The target is a HEPN domain-containing protein from Pseudomonadota.

Target sequence: MGIKGETCIGFLESSQEFLLSAELVLNKTHGVFLPAYFLLGRSIELSLKAFLLHRGLPIKELRKKKYGHNLVTLLNESLNKGIEKEIAINNVEKGVIELLSYDYADKRFEYRITGGQYCLPLIDVTCEIAKKLAFMDLNNLCYPD

Starting binder sequence: MKEFKPVSKAPYNIDDISKDTVVLVKMKGDKVVERITVPREDVAYQIATIDEDGNMTVRLVGPNGEVLGVEQ

Predicted starting complex, target first:
Amino acid sequence: MGIKGETCIGFLESSQEFLLSAELVLNKTHGVFLPAYFLLGRSIELSLKAFLLHRGLPIKELRKKKYGHNLVTLLNESLNKGIEKEIAINNVEKGVIELLSYDYADKRFEYRITGGQYCLPLIDVTCEIAKKLAFMDLNNLCYPD
Amino acid sequence: MKEFKPVSKAPYNIDDISKDTVVLVKMKGDKVVERITVPREDVAYQIATIDEDGNMTVRLVGPNGEVLGVEQ
Repeated sequence: MGIKGETCIGFLESSQEFLLSAELVLNKTHGVFLPAYFLLGRSIELSLKAFLLHRGLPIKELRKKKYGHNLVTLLNESLNKGIEKEIAINNVEKGVIELLSYDYADKRFEYRITGGQYCLPLIDVTCEIAKKLAFMDLNNLCYPD
Repeated sequence: MKEFKPVSKAPYNIDDISKDTVVLVKMKGDKVVERITVPREDVAYQIATIDEDGNMTVRLVGPNGEVLGVEQ
């Protein structure tokens, strides 16, 4: 029986932890707080990877460079594999993930860029879509052990 | 790069979002120094610019790319 961290359930549980962390931080901060976008981006990444594992994408494939931290690639593959049959994702929420990915995938939330610009989705919609994804119904999405 | 007219050197924070409106506040320390309300549909995303001294300026952008809060 080993650790199940790189499983559908393991990724989804980790996603929930990053979402909780973002929510706690946002309750104590004002204005644009770039670390919150990192935490939400990580939550979204892990939720999409959990869905893809559930839909049969091997973990080795998820480790490839084209997926990695690229939320657009993860979202597009999830849409191709039918995530909208499980979770309502409207066009605004898709746009939020796409906009977030530009800075998230290049680690710009981890290493602040002096002299640059960030194009940031609204934090409330970002939290809303992160929560939808992090709380997918695991009983119907994950393989049993 | 598209030029955006700066609204303020200090960031605007989103204080409240409803189905119809977004309330924005500008903080100086712990004190609110400005509060404006705009229609929810007028705000699509934010642009945060960090200058050479590390100061962040936030501009709000509407669905058609218009910069909000620039005014008279």

Every structure and binding outcome here is computed, not measured.

## Candidate 1: I47L

I47L is predicted to be roughly equivalent to the starting design. The substitution exchanges one hydrophobic side chain for another of the same size in the binder's fourth strand. Neither version settles into a reliable position on the target, so there are no contacts to compare. The starting design remains the current lead.

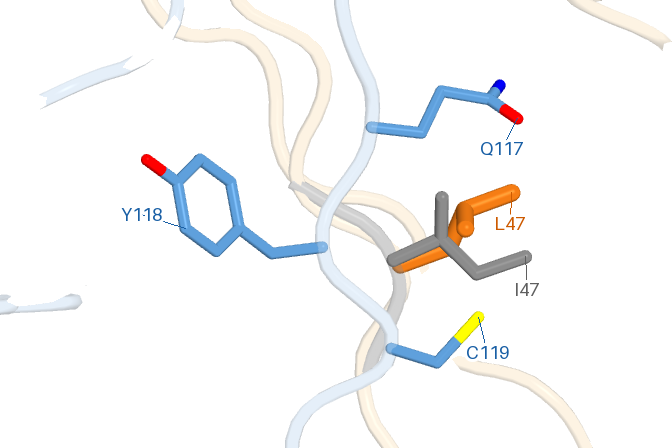
I47L near target residues Q117, Y118 and C119, with the old side chain in gray, the new one in orange and the target in blue. Here and below, any dashes link polar atoms that lie close in one sampled model; the discussion ignores those that don't recur across predictions.

## Candidate 2: N13Q/Y45F

N13Q/Y45F strengthens predicted binding, and this candidate becomes the current lead. The binder now has a pose that can be examined. Q13, in its first strand, brushes the target's H30 and G31, while F45, in its fourth strand, lightly touches the target's L99, L120 and L122.

Phenylalanine is tyrosine without the hydroxyl, which plausibly suits a patch of leucines with no side chain able to hydrogen bond. This candidate alone cannot tell us which substitution matters.

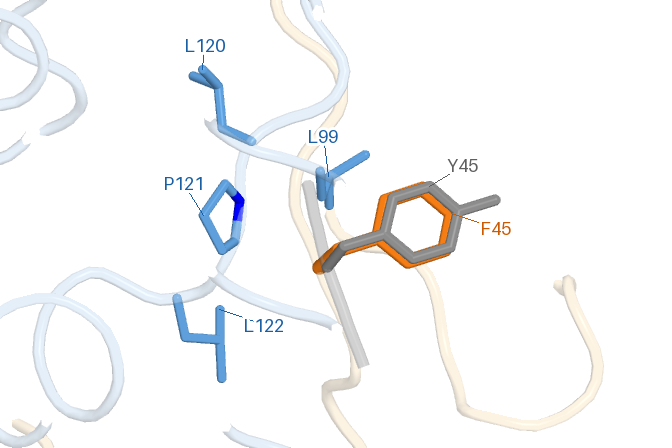
Y45F beside target residues L99, L120, P121 and L122.

## Candidate 3: Q13N

Q13N makes predicted binding stronger and is carried forward. The shorter asparagine gives up the faint contact with the target's H30 and G31, and the binder's I50 loses its contact with the target's T114. These losses do not explain the gain.

The reversion does settle the earlier question. The current lead now differs from the start only by Y45F, so that substitution is enough to improve the prediction.

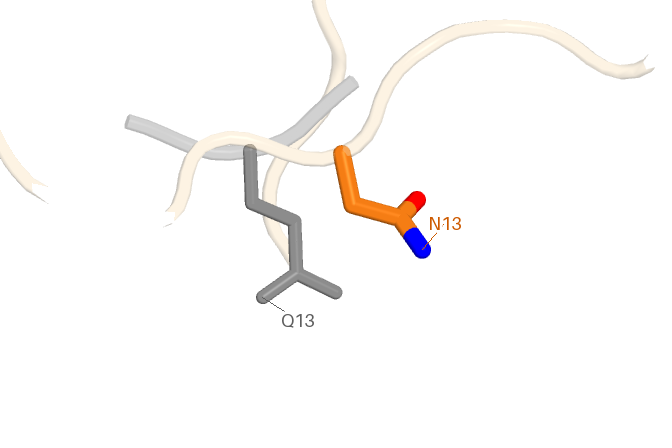
Q13N, with the old binder laid onto the new pose and no target residue close enough to draw.

## Candidate 4: I36L/V70P

Against the current lead, I36L/V70P is predicted to be far weaker, and it is dropped. Neither I36, in the binder's third strand, nor V70, in a loop near its C-terminus, has a lasting contact with the target, yet the variant can no longer be docked with confidence.

The cause may lie within the binder. Leucine favors strands less than isoleucine does, and proline restricts the backbone, so either could disturb the fold that presents the binding surface.

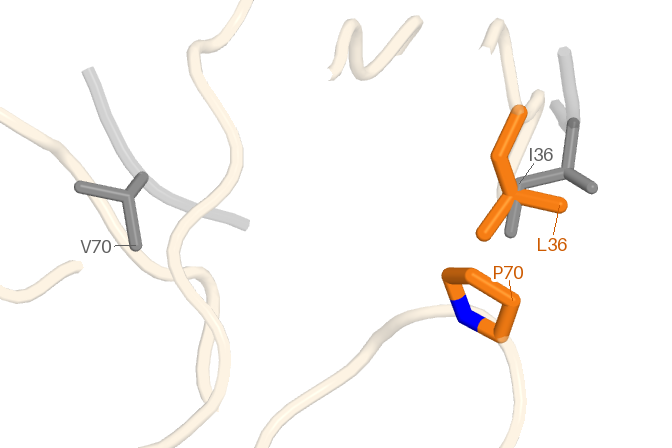
I36L/V70P laid onto the earlier design's pose, with no target residue close enough to draw.

## Candidate 5: A48Q/V58W

A48Q/V58W greatly weakens predicted binding and is set aside. In the current lead, the binder's A48 forms a backbone hydrogen bond with the target's Y118, pairing the fourth strand with a target strand. Next door, V58 in the binder's fifth strand rests against the target's V32. The variant has no dependable pose.

Both new side chains are much larger. Strand pairing requires two backbones to come close, and the added bulk may hold them apart, though the blame cannot be assigned to either position.

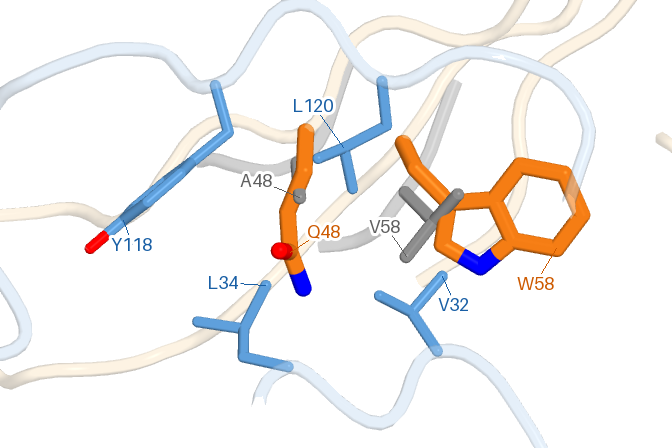
A48Q/V58W with target residues V32, L34, Y118 and L120.

## Candidate 6: I47G/I50Q

I47G/I50Q makes predicted binding far weaker, so the current lead stays. Both positions lie in the binder's fourth strand. I47 lies against the target's Q117. I50 nestles against the target's R112 and Y118 and forms backbone hydrogen bonds with its G115 and G116. After the substitutions, no reliable complex emerges.

Glycine removes a side chain and loosens the strand, while glutamine puts a polar amide where a hydrophobic group met an aromatic ring. Either could undermine this end of the pairing.

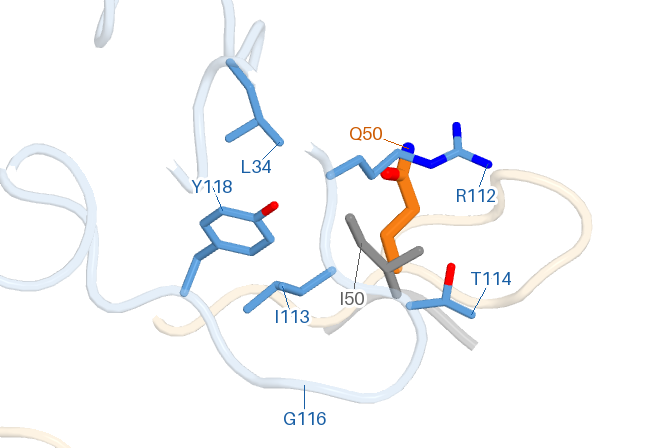
I50Q among target residues L34, R112, I113, T114, G116 and Y118.

## Candidate 7: Q46D/A48V

Compared with the current lead, Q46D/A48V is predicted to be much weaker and is not kept. The binder's Q46 makes a backbone hydrogen bond with the target's L120 and leans on its L122, while A48 pairs with the target's Y118. The variant's placement is too uncertain to show contacts.

Aspartate is a poor strand former and brings a charge next to leucines. Valine suits strands but may be too wide here. This is the second loss involving a larger residue at position 48, although each came with another substitution.

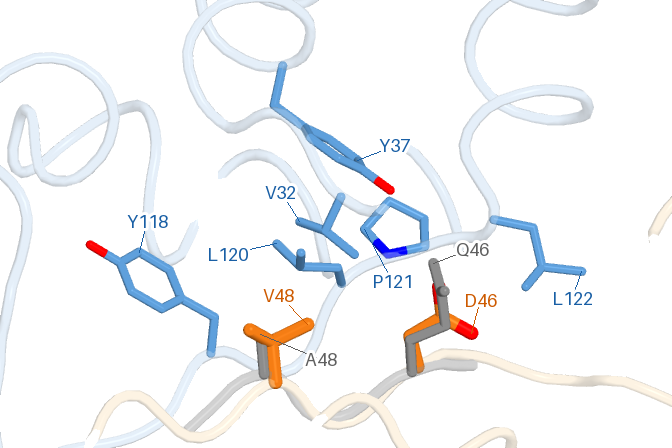
Q46D/A48V near target residues V32, Y37, Y118, L120, P121 and L122.

## Candidate 8: R40H

R40H weakens predicted binding, and the current lead keeps its arginine. R40 sits in a binder loop, where it lies along the target's L122 and forms a salt bridge with the target's D124. H40 keeps the leucine contact but loses the bridge.

Histidine is shorter and mostly uncharged at neutral pH. In this pose it offers the aspartate no replacement interaction, which probably accounts for the decline.

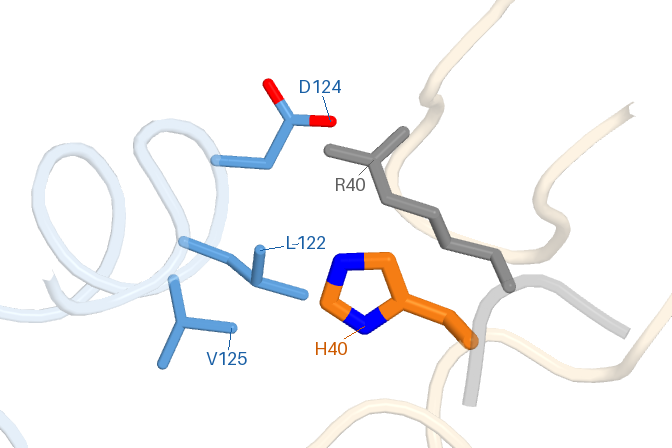
R40H beside target residues L122, D124 and V125.

## Candidate 9: I50P/E52R

I50P/E52R makes predicted binding weaker and is discarded. P50 still sits against the target's R112 and Y118 and adds I113, but the backbone hydrogen bonds to the target's G115 and G116 disappear. In the following binder loop, E52 grazed the target's T114, whereas R52 holds no steady contact. The pose shifts, and the binder's T49 loses both its hydrogen bond and its packing with the target's Q117.

Proline has no backbone NH to donate, making it a likely cause of the frayed pairing, though a contribution from E52R cannot be excluded.

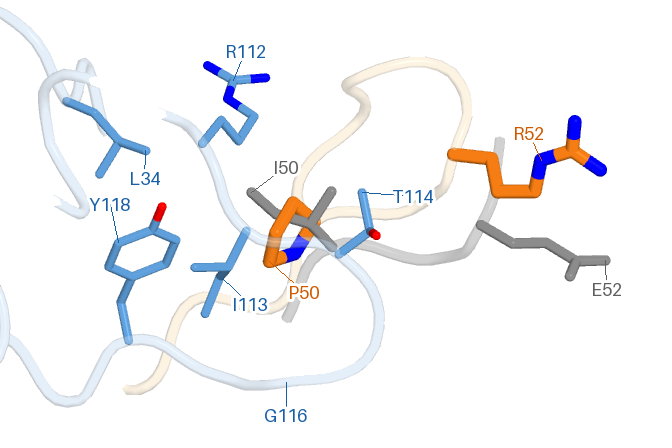
I50P/E52R with target residues L34, R112, I113, T114, G116 and Y118.

## Candidate 10: F45M/E52D

Next to the current lead, F45M/E52D is predicted to be weaker, and it goes no further. The binder's F45 rests on the target's L99, while M45 meets the target's C119 instead. At binder position 52, a glancing contact moves from the target's T114 to G115. The binder's I17 also picks up the target's L122.

A flexible methionine may cover the hydrophobic patch less well than a flat ring does, but the effect of E52D is not separated out.

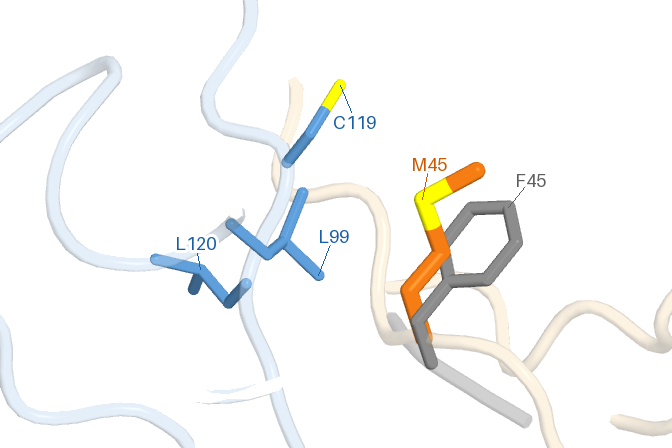
F45M near target residues L99, C119 and L120.

## Candidate 11: F45I/V58I

F45I/V58I weakens predicted binding, leaving the current lead in place. The partners stay the same: binder position 45 still touches the target's L99, and position 58 still touches the target's V32.

The contacts therefore do not explain the loss. Shape may matter, since isoleucine offers less surface than phenylalanine at one site and takes more room than valine at the other.

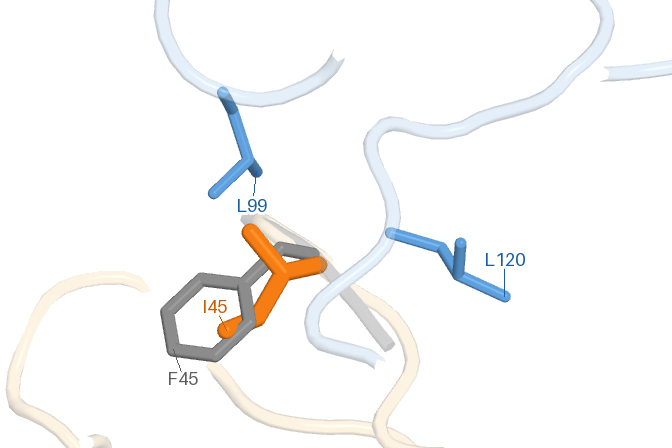
F45I beside target residues L99 and L120.

## Candidate 12: E71W

E71W makes predicted binding weaker and is not carried forward. Near the binder's C-terminus, E71 only skims the target's H30, while W71 settles against the target's G31.

A firmer contact thus comes with a poorer prediction, and the reason is unclear. One possibility is that a large hydrophobic ring gains too little against a glycine to make up for replacing a water-friendly glutamate.

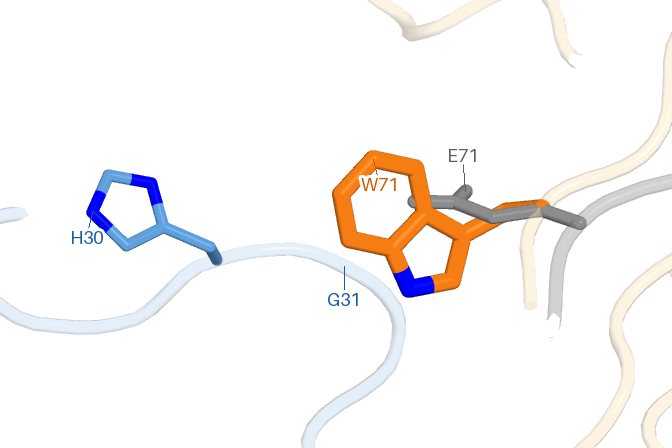
E71W near target residues H30 and G31.

## Candidate 13: R40Y/T49L

Relative to the current lead, R40Y/T49L is predicted to be far weaker, and it is dropped. The substitutions remove two polar links: the salt bridge from the binder's R40 to the target's D124, and the hydrogen bond from the binder's T49 to the target's Q117. The variant finds no convincing pose.

Tyrosine lacks arginine's charge, and leucine's side chain cannot hydrogen bond. Losing partners for both polar target residues at once may be too costly.

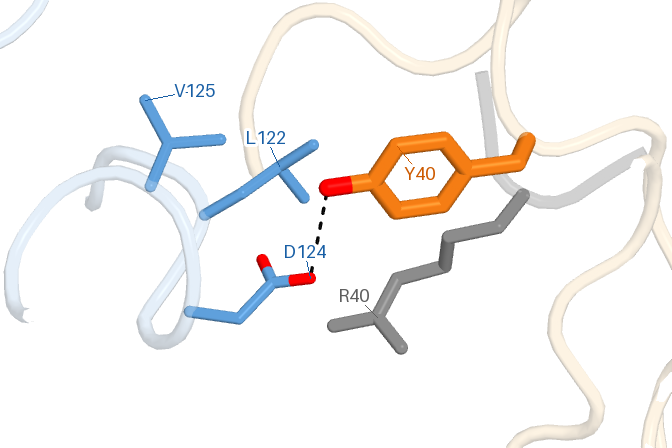
R40Y with target residues L122, D124 and V125.

## Candidate 14: R40H/Q46L

R40H/Q46L greatly strengthens predicted binding and becomes the current lead. The binder's L46 keeps the backbone hydrogen bond with the target's L120, and its side chain now fits against the target's V32 and L120 in place of L122. H40 lies against the target's L122 and D124, with a hydrogen bond to D124 replacing the salt bridge.

The binder's first strand engages too. N13 touches the target's G31 and hydrogen bonds to the backbone of its V32, while I14 forms a backbone hydrogen bond with G31.

Since R40H alone was predicted to be weaker, Q46L is what turns the result around. Leucine suits this hydrophobic site and may seat the binder so that histidine can reach the aspartate. Q46L is not tested alone, so whether H40 is preferable to R40 alongside it remains unknown.

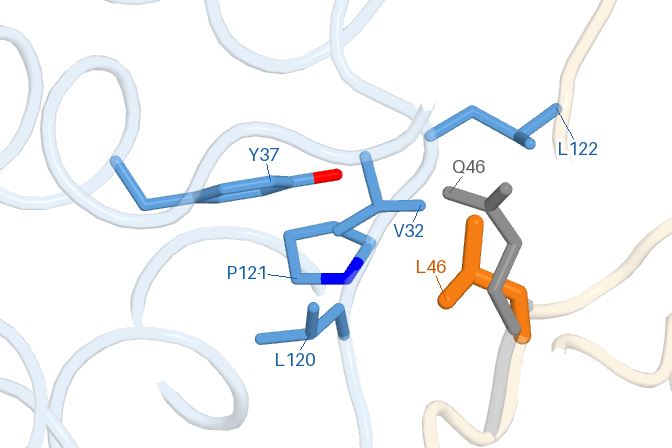
Q46L among target residues V32, Y37, L120, P121 and L122.

## Candidate 15: I17V/V43I

I17V/V43I makes predicted binding much weaker and is set aside. In the current lead, I17 in the binder's first strand touches the target's D124, and V43, in a binder loop, touches the target's L122. The variant cannot be placed reliably.

One substitution removes a single carbon and the other adds one. The size of the loss suggests a close fit around these two target residues, without showing which change upsets it.

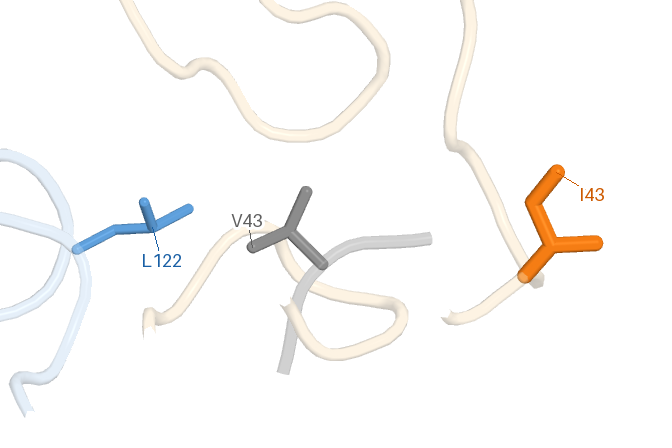
V43I laid onto the earlier design's pose, beside target residue L122.

## Candidate 16: N13L

Against the current lead, N13L is predicted to be far weaker, and it is not kept. The binder's N13 touches the target's G31 and hydrogen bonds to the backbone of its V32, whereas L13 makes no lasting contact. The damage spreads along the binder's first strand: I14 loses its backbone hydrogen bond and packing with the target's G31, and I17 leaves the target's D124.

Leucine is close to asparagine in size but lacks the amide, suggesting that this polar group helps hold the strand against the target loop.

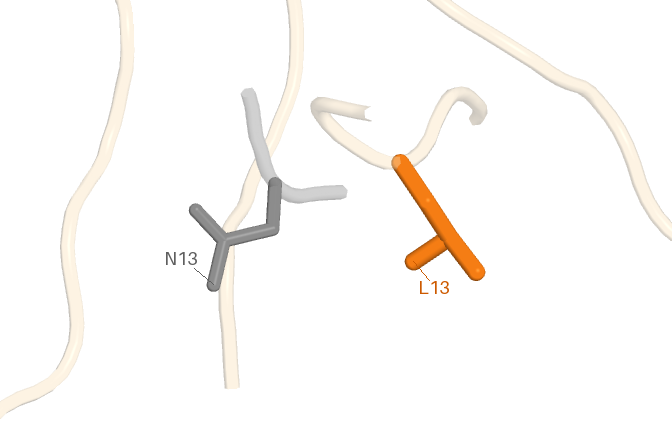
N13L, with the old binder laid onto the new pose and no target residue close enough to draw.

## What the predictions favor

The best design is candidate 14, which carries R40H/Y45F/Q46L. It is predicted to bind far better than the start, with a confidently modelled interface.

Final binder sequence: MKEFKPVSKAPYNIDDISKDTVVLVKMKGDKVVERITVPHEDVAFLIATIDEDGNMTVRLVGPNGEVLGVEQ

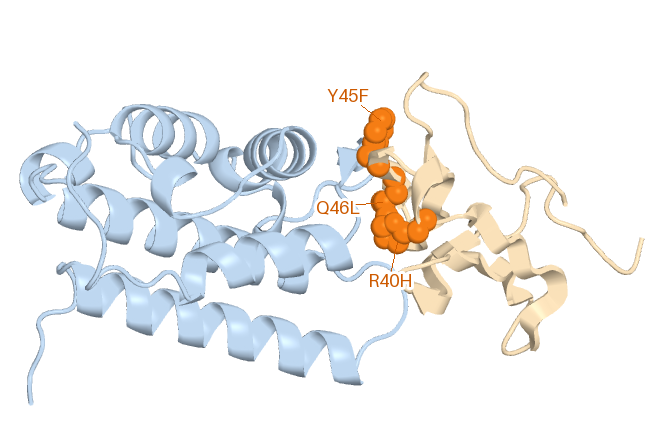
The final complex, with the target in pale blue, the binder in pale orange and the side chains that differ from the start as orange spheres.

Above all, the predictions favor a binder strand paired with the target's G115 to L120. Binder positions 46, 48 and 50 supply the backbone hydrogen bonds. The preferred side chains are leucine at 46, against the target's V32 and L120, a small alanine at 48, and isoleucine at 50, against the target's R112, T114 and Y118. Between them, the binder's I47 and T49 meet the target's Q117, with threonine providing a hydrogen bond.

Around that strand, the models favor well-fitted hydrophobic groups. The binder's F45 covers the target's L99 and C119, M56 and V58 meet the target's V32, and V22 and V43 meet its L122. At the edges they favor specific polar partners: asparagine at binder position 13 for the backbone of the target's V32, and a residue at position 40 that can hydrogen bond or form a salt bridge with the target's D124.

The predictions argue against tyrosine at binder position 45, leucine at 13 and tryptophan at 71. On the less certain evidence of paired substitutions, they also discourage proline, glycine or aspartate in the pairing strand, added bulk at 48 and 58, and resizing I17 and V43.